Interviewer: A tyrosine in a loop flanked by cysteines marks this site on the target, a YgiT-type zinc finger from Methanomicrobiales.

The target sequence is: MIPERCSYCKGNLKEGNTEFMVRVGEEVIIIRDIPAYICDQCGEVFFTPDISRKIDKIMEDAHKGRICCKPVAAGEVKLEV

The starting minibinder, 88 residues long, is: SKERKEELREQLRELLAEFLRDGNLDPANVRKAIDIAKGMPEYKDVLEFILSIVERYPDLNSFSKKVIRNYFGMMIDALEEEIAALEN

The predicted pose of the binder on its target:
Amino acid sequence: MIPERCSYCKGNLKEGNTEFMVRVGEEVIIIRDIPAYICDQCGEVFFTPDISRKIDKIMEDAHKGRICCKPVAAGEVKLEV
Amino acid sequence: SKERKEELREQLRELLAEFLRDGNLDPANVRKAIDIAKGMPEYKDVLEFILSIVERYPDLNSFSKKVIRNYFGMMIDALEEEIAALEN
Repeated sequence: MIPERCSYCKGNLKEGNTEFMVRVGEEVIIIRDIPAYICDQCGEVFFTPDISRKIDKIMEDAHKGRICCKPVAAGEVKLEV
Repeated sequence: SKERKEELREQLRELLAEFLRDGNLDPANVRKAIDIAKGMPEYKDVLEFILSIVERYPDLNSFSKKVIRNYFGMMIDALEEEIAALEN
């Protein structure tokens, strides 16, 4: 179910890779090396159903605390108001 | 059939409007679209995936929202092309 053209701007979809960062409970998960179709005009990212289901499984496992992740460095900065 | 495709397109437009308004979907409305999509397995399979996400999480995460929004756009565009082909 991937169209020939972007659903938003009708640009061309190019195969590529992307990453996705998402908060799950108290953790932030970065999922890397995700195959995707990327619009060359607006940059919108489209996933095949199979890839979408794989990421959904990762999210479900992360939510249940059943995921093994390689640690990455992160910093927290609070805006002083 | 063309009639069934038109019916599905309209139901998907209603779902997209609901999603854009609320950031979520009522599972009952997704089930209506799945019923209309009988005989259209590619659409039915995507809608069942969306239903599983909506039923599993009370609040949708950012990935789920991106996927759901984009698949509604893709399905509506695909149906519009299919309907136009049947009219010509």

How do they meet?

Designer: The binder's third helix lies mainly against a target helix, while its fourth reaches across strands and loops to that tyrosine, Y8. All the complexes are computer models, so structures and binding outcomes alike are predicted, not measured. Each candidate is compared with the parent sequence, the best design up to that point.

Interviewer: Binder F49 rests against target S52, R53 and D56. Estimate whether F49->A improves, impairs or maintains binding.

Designer: It likely impairs it severely, and the model finds no reliable placement for the binder. Alanine presumably leaves a gap where the ring covers the target helix.

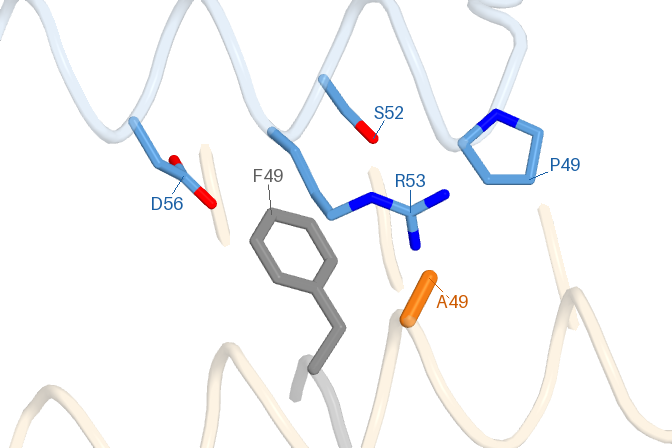
F49->A beside target P49, S52, R53 and D56, with the old side chain gray, the new one orange and target residues blue. In every panel, a dashed line is a polar contact in that particular model; some don't hold up in repeat predictions, and the text doesn't count them.

Interviewer: One turn along the third helix, binder I53 just grazes target D56. Is binding gained or reduced with I53->H?

Designer: Greatly reduced, in the prediction, with no convincing bound arrangement. So slight a contact hardly explains that; isoleucine may support the binder's own packing in a way the more polar histidine cannot.

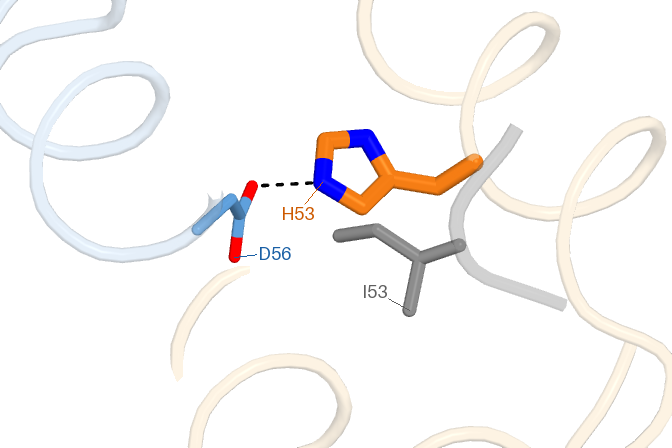
I53->H near target D56.

Interviewer: In the fourth helix, binder K66 lies against target F20, V45 and F47 and forms a salt bridge with E44. How does K66->R change affinity?

Designer: It probably lowers it sharply, and the complex can no longer be modelled with confidence. The charge is preserved, so the likely difficulty is fitting arginine's broad tip among those hydrophobic residues.

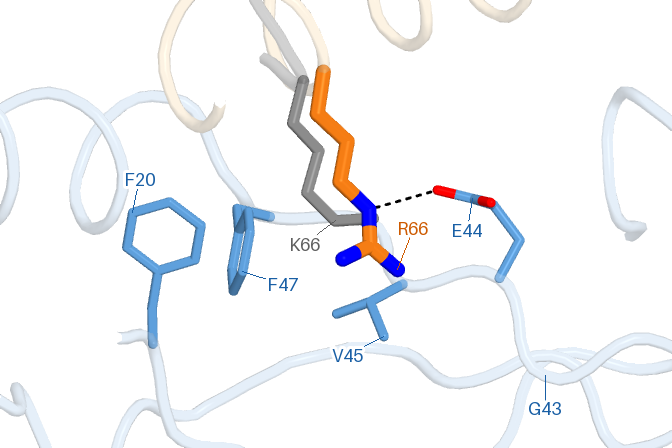
K66->R among target F20, E44, V45 and F47.

Interviewer: Binder D45, in the third helix, has a backbone hydrogen bond with target R53. Is D45->W expected to increase affinity?

Designer: No, a decrease is expected. Tryptophan settles against target P49, but neighboring contacts shift, and binder R56 loses its salt bridge to target D56. The bulky ring may nudge the helix out of position.

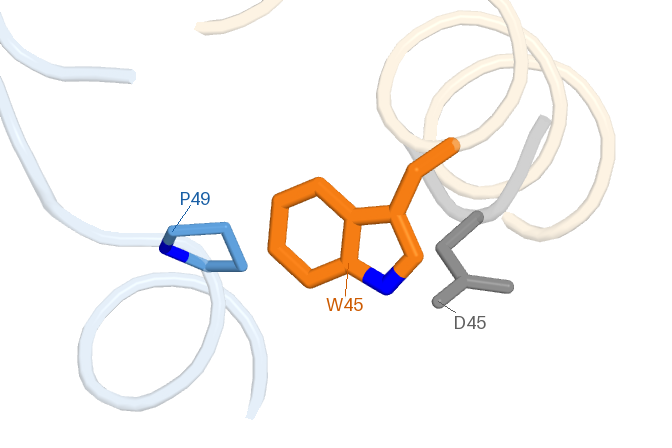
D45->W beside target P49.

Interviewer: Binder G73, in the fourth helix, hardly reaches target S7. Is the G73->A variant worse at binding than the parent sequence?

Designer: No, it's predicted to be better, and it becomes the parent sequence. The new methyl group meets target Y8, and binder R69 gains a salt bridge to target E44, though binder N61 parts from target M59. Alanine plausibly fills a small space while steadying the helix.

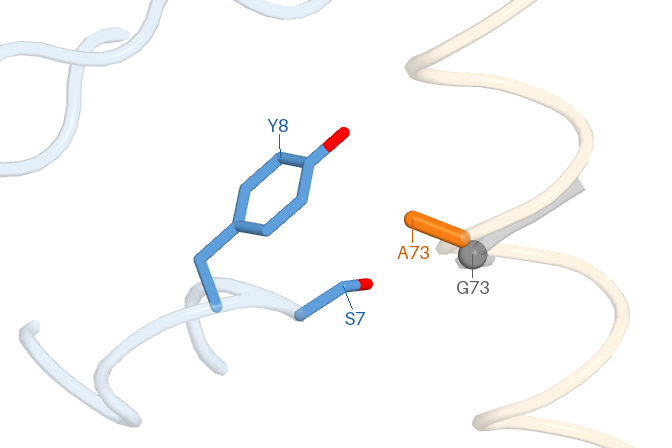
G73->A beside target S7 and Y8.

Interviewer: Binder E42, in the third helix, leans on target M1. In simple terms, what does E42->L do to affinity?

Designer: It leaves predicted affinity about the same, so E42 stays. Leucine only brushes M1, so its extra hydrophobicity apparently goes unused.

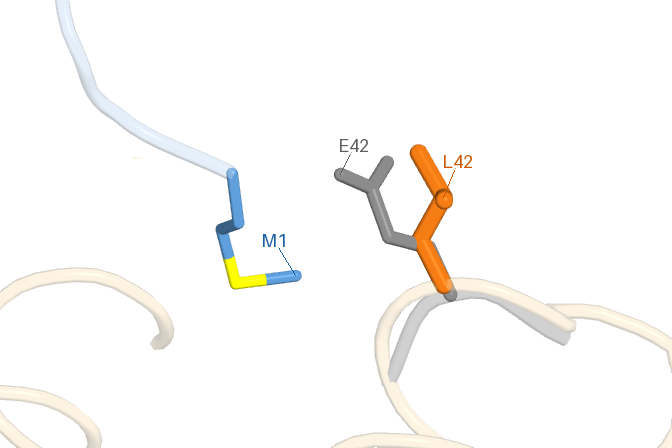
E42->L near target M1.

Interviewer: Binder K66 now contacts target F20 and pairs with E44. Estimate whether K66->N improves, impairs or maintains binding.

Designer: It likely impairs it. Asparagine scarcely reaches E44, and binder S62 loses contact with target F20. Taken with the arginine result, this suggests the position needs lysine's slender reach as well as its charge.

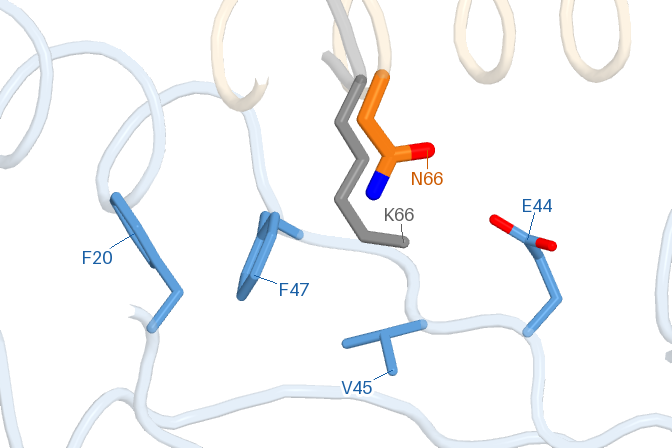
K66->N among target F20, E44, V45 and F47.

Interviewer: Binder S64, early in the fourth helix, makes no consistent contact with the target. Is binding gained or reduced with S64->Y?

Designer: Gained, by a large predicted margin, and this replacement is carried forward. Tyrosine hydrogen bonds to target D56 and lies against both D56 and M59. Binder V67 also meets target F47, and binder Y71 bonds to target S52. The ring seems to span a gap that serine cannot, delivering a hydroxyl to the aspartate.

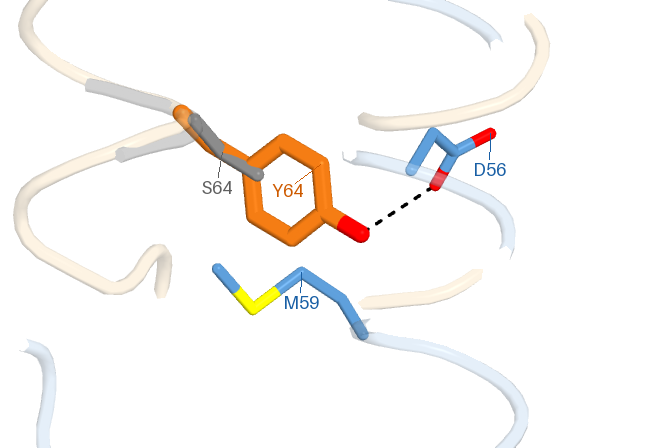
S64->Y beside target D56 and M59.

Interviewer: Binder R56, in the third helix, forms salt bridges with target D56 and E60. How does R56->H change affinity?

Designer: It probably lowers it a great deal. Histidine holds no lasting target contact, and binder Y57, N61 and F63 lose contacts too. Being shorter and mostly uncharged, it is presumably a poor partner for those acids.

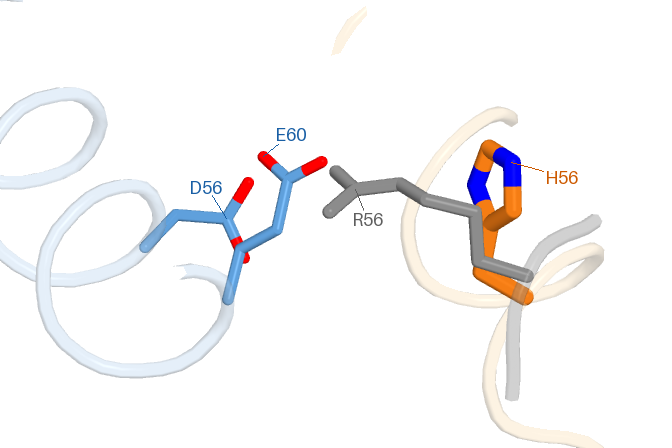
R56->H opposite target D56 and E60.

Interviewer: Binder N61, in the loop between the two helices, touches target V22. Is N61->S expected to increase affinity?

Designer: No, a decrease is expected. Serine gives up V22 and only skims target M59, while binder Y57 leaves target H63. The smaller side chain may leave this loop less well seated.

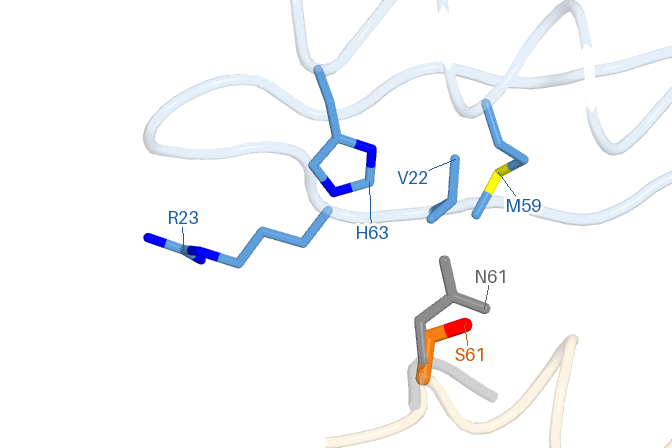
N61->S near target V22, R23, M59 and H63.

Interviewer: Binder R56 pairs with target D56 and E60, while binder R69, in the fourth helix, bonds to target Y8 and pairs with E44. Is R56->N/R69->I worse at binding than the parent sequence?

Designer: Yes, far worse in the prediction. Asparagine makes no stable target contact, and isoleucine merely grazes Y8. Losing the salt bridges is the likely cause, but the cost cannot be divided between the replacements.

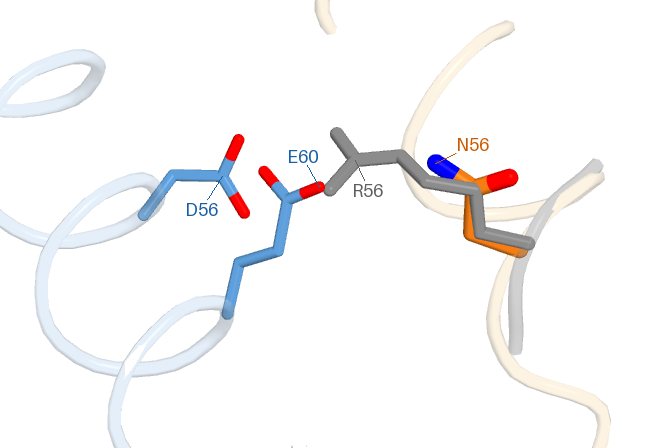
R56->N opposite target D56 and E60.

Interviewer: Binder Y71, in the fourth helix, hydrogen bonds to target S52 and the backbone of F47 and T48, and rests on P49. Put simply, what does Y71->A do to affinity?

Designer: It reduces predicted affinity. Alanine has no dependable hold on the target, and binder V67 loses target F47. A methyl group is probably too small to reach this loop.

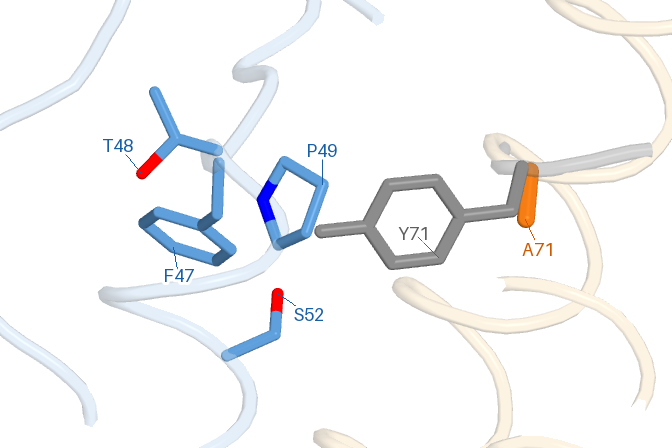
Y71->A beside target F47, T48, P49 and S52.

Interviewer: For that same tyrosine, with its ring on the target and its hydrogen bonds, estimate whether Y71->H improves, impairs or maintains binding.

Designer: It likely maintains it, and Y71 stays. Histidine loses the backbone bonds but still covers target P49 and bonds to S52. Alongside the alanine result, that suggests a polar ring is enough here.

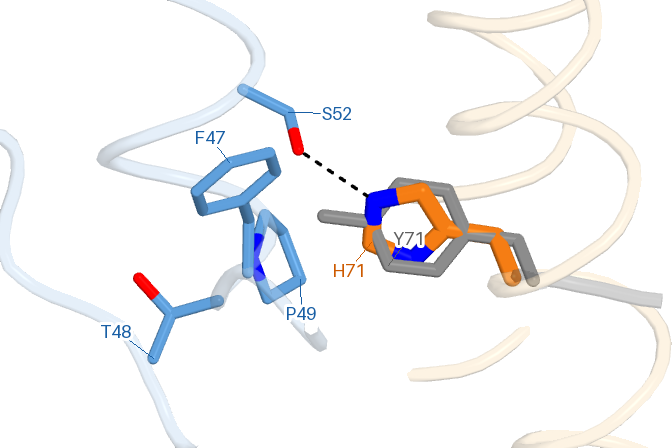
Y71->H beside target F47, T48, P49 and S52.

Interviewer: Binder N61 touches target V22, and binder D77, farther along the fourth helix, bonds to target S7 and pairs with K10. Is binding gained or reduced with N61->L/D77->N?

Designer: Reduced, and heavily, according to the model. Leucine makes only glancing contact with target M59, as asparagine does with S7. Losing the V22 packing and the K10 salt bridge could both matter, but neither replacement is tested alone.

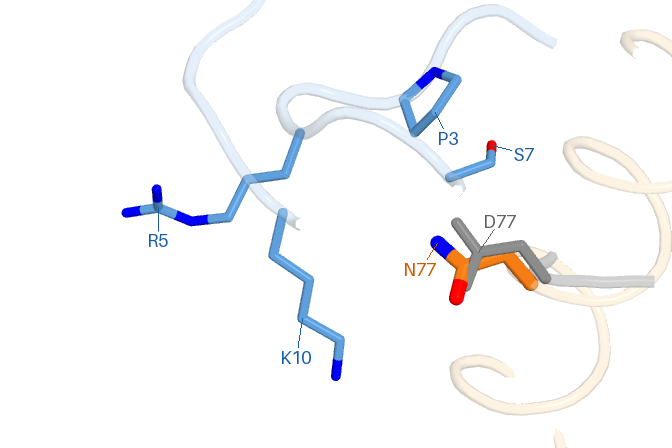
D77->N near target P3, R5, S7 and K10.

Interviewer: Binder M75, in the fourth helix, sits against target M1. How does M75->F change affinity?

Designer: It probably leaves it about unchanged, so M75 stays. Phenylalanine also meets M1, and binder V46 and K66 gain contacts while binder D77 loses target S7. The target's chain end may accommodate either hydrophobic shape.

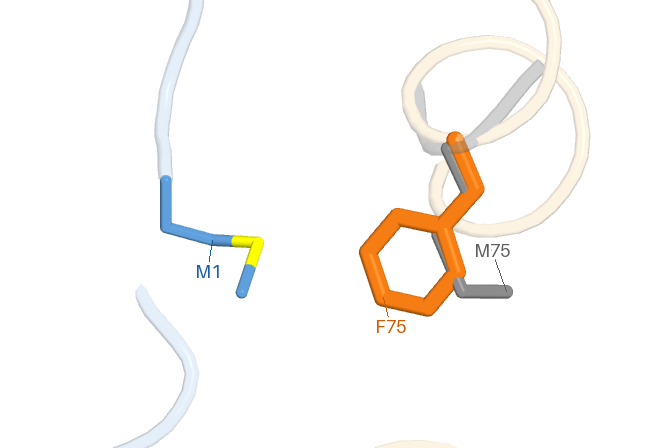
M75->F beside target M1.

Interviewer: Binder V46, in the third helix, lightly touches target M1 and P49. Binder N70, in the fourth, bonds to target Y8, E44 and the V45 backbone, and lies against F46. Is V46->A/N70->T expected to increase affinity?

Designer: No, little change is expected, and the parent sequence stands. Alanine meets M1, and threonine keeps F46 without the hydrogen bonds. Binder K66 takes up the bond to the target V45 backbone and settles against V45 and F47, which may compensate.

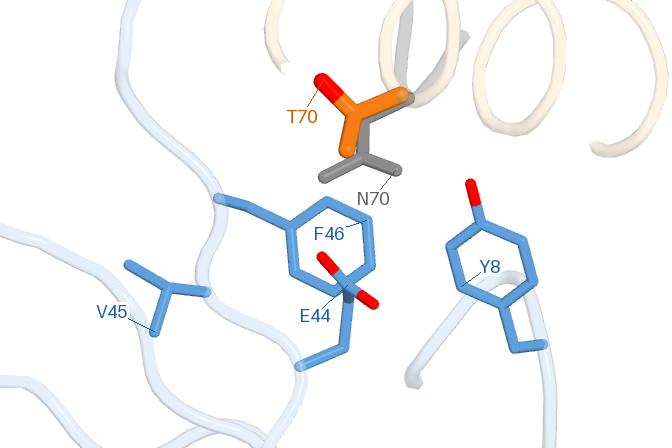
N70->T among target Y8, E44, V45 and F46.

Interviewer: Binder Y43, in the third helix, rests on target M1, and binder N70 has those same bonds to target Y8, E44 and V45. Is Y43->T/N70->D worse at binding than the parent sequence?

Designer: No, it's predicted to be better, and both replacements are kept. Threonine has no persistent target contact. Aspartate retains target Y8 and F46 but sits close to the like charge of E44. Binder K66 again engages target V45 and F47, yet it does so in the previous candidate without a net gain. The contacts don't fully explain this result, and neither replacement can take sole credit.

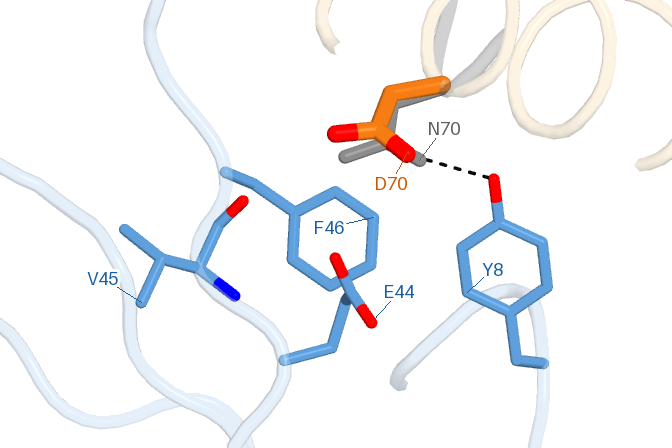
N70->D among target Y8, E44, V45 and F46.

Interviewer: Which design comes out best overall?

Designer: The one carrying Y43->T/S64->Y/N70->D/G73->A. It is predicted to bind far better than the starting design, and its interface is modelled with confidence.

Its sequence is: SKERKEELREQLRELLAEFLRDGNLDPANVRKAIDIAKGMPETKDVLEFILSIVERYPDLNSFYKKVIRDYFAMMIDALEEEIAALEN

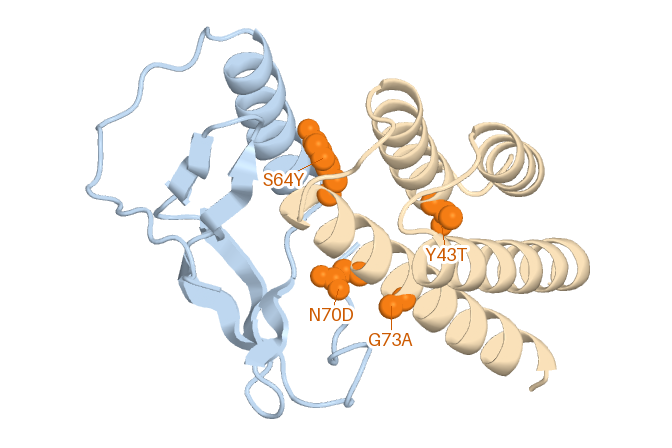
The whole final complex, with the target pale blue, the binder pale orange and side chains that differ from the start as orange spheres.

Interviewer: What does this target want from a binder?

Designer: Along the target helix, the predictions favor aromatic packing and complementary charge. Binder F49 covers target S52, R53 and D56, binder Y64 reaches target D56 and M59, and binder R56 offers a long, positive side chain to target D56 and E60.

Across the strands and loops, they favor lysine at binder position 66, beside target F20 and E44, a polar ring such as tyrosine or histidine at 71, and alanine over glycine at 73, against target Y8. They also support keeping binder D45, I53 and N61. Binder R69 and D77 look worth retaining, and T43 with D70 worth adopting, although that evidence comes only from paired replacements.

Swapping in leucine or phenylalanine near target M1 brings no predicted gain. The changes the predictions discourage are trimming the rings at binder positions 49 or 71 to alanine, removing the charge at 56 or 66, and adding bulk with tryptophan at 45 or even arginine at 66.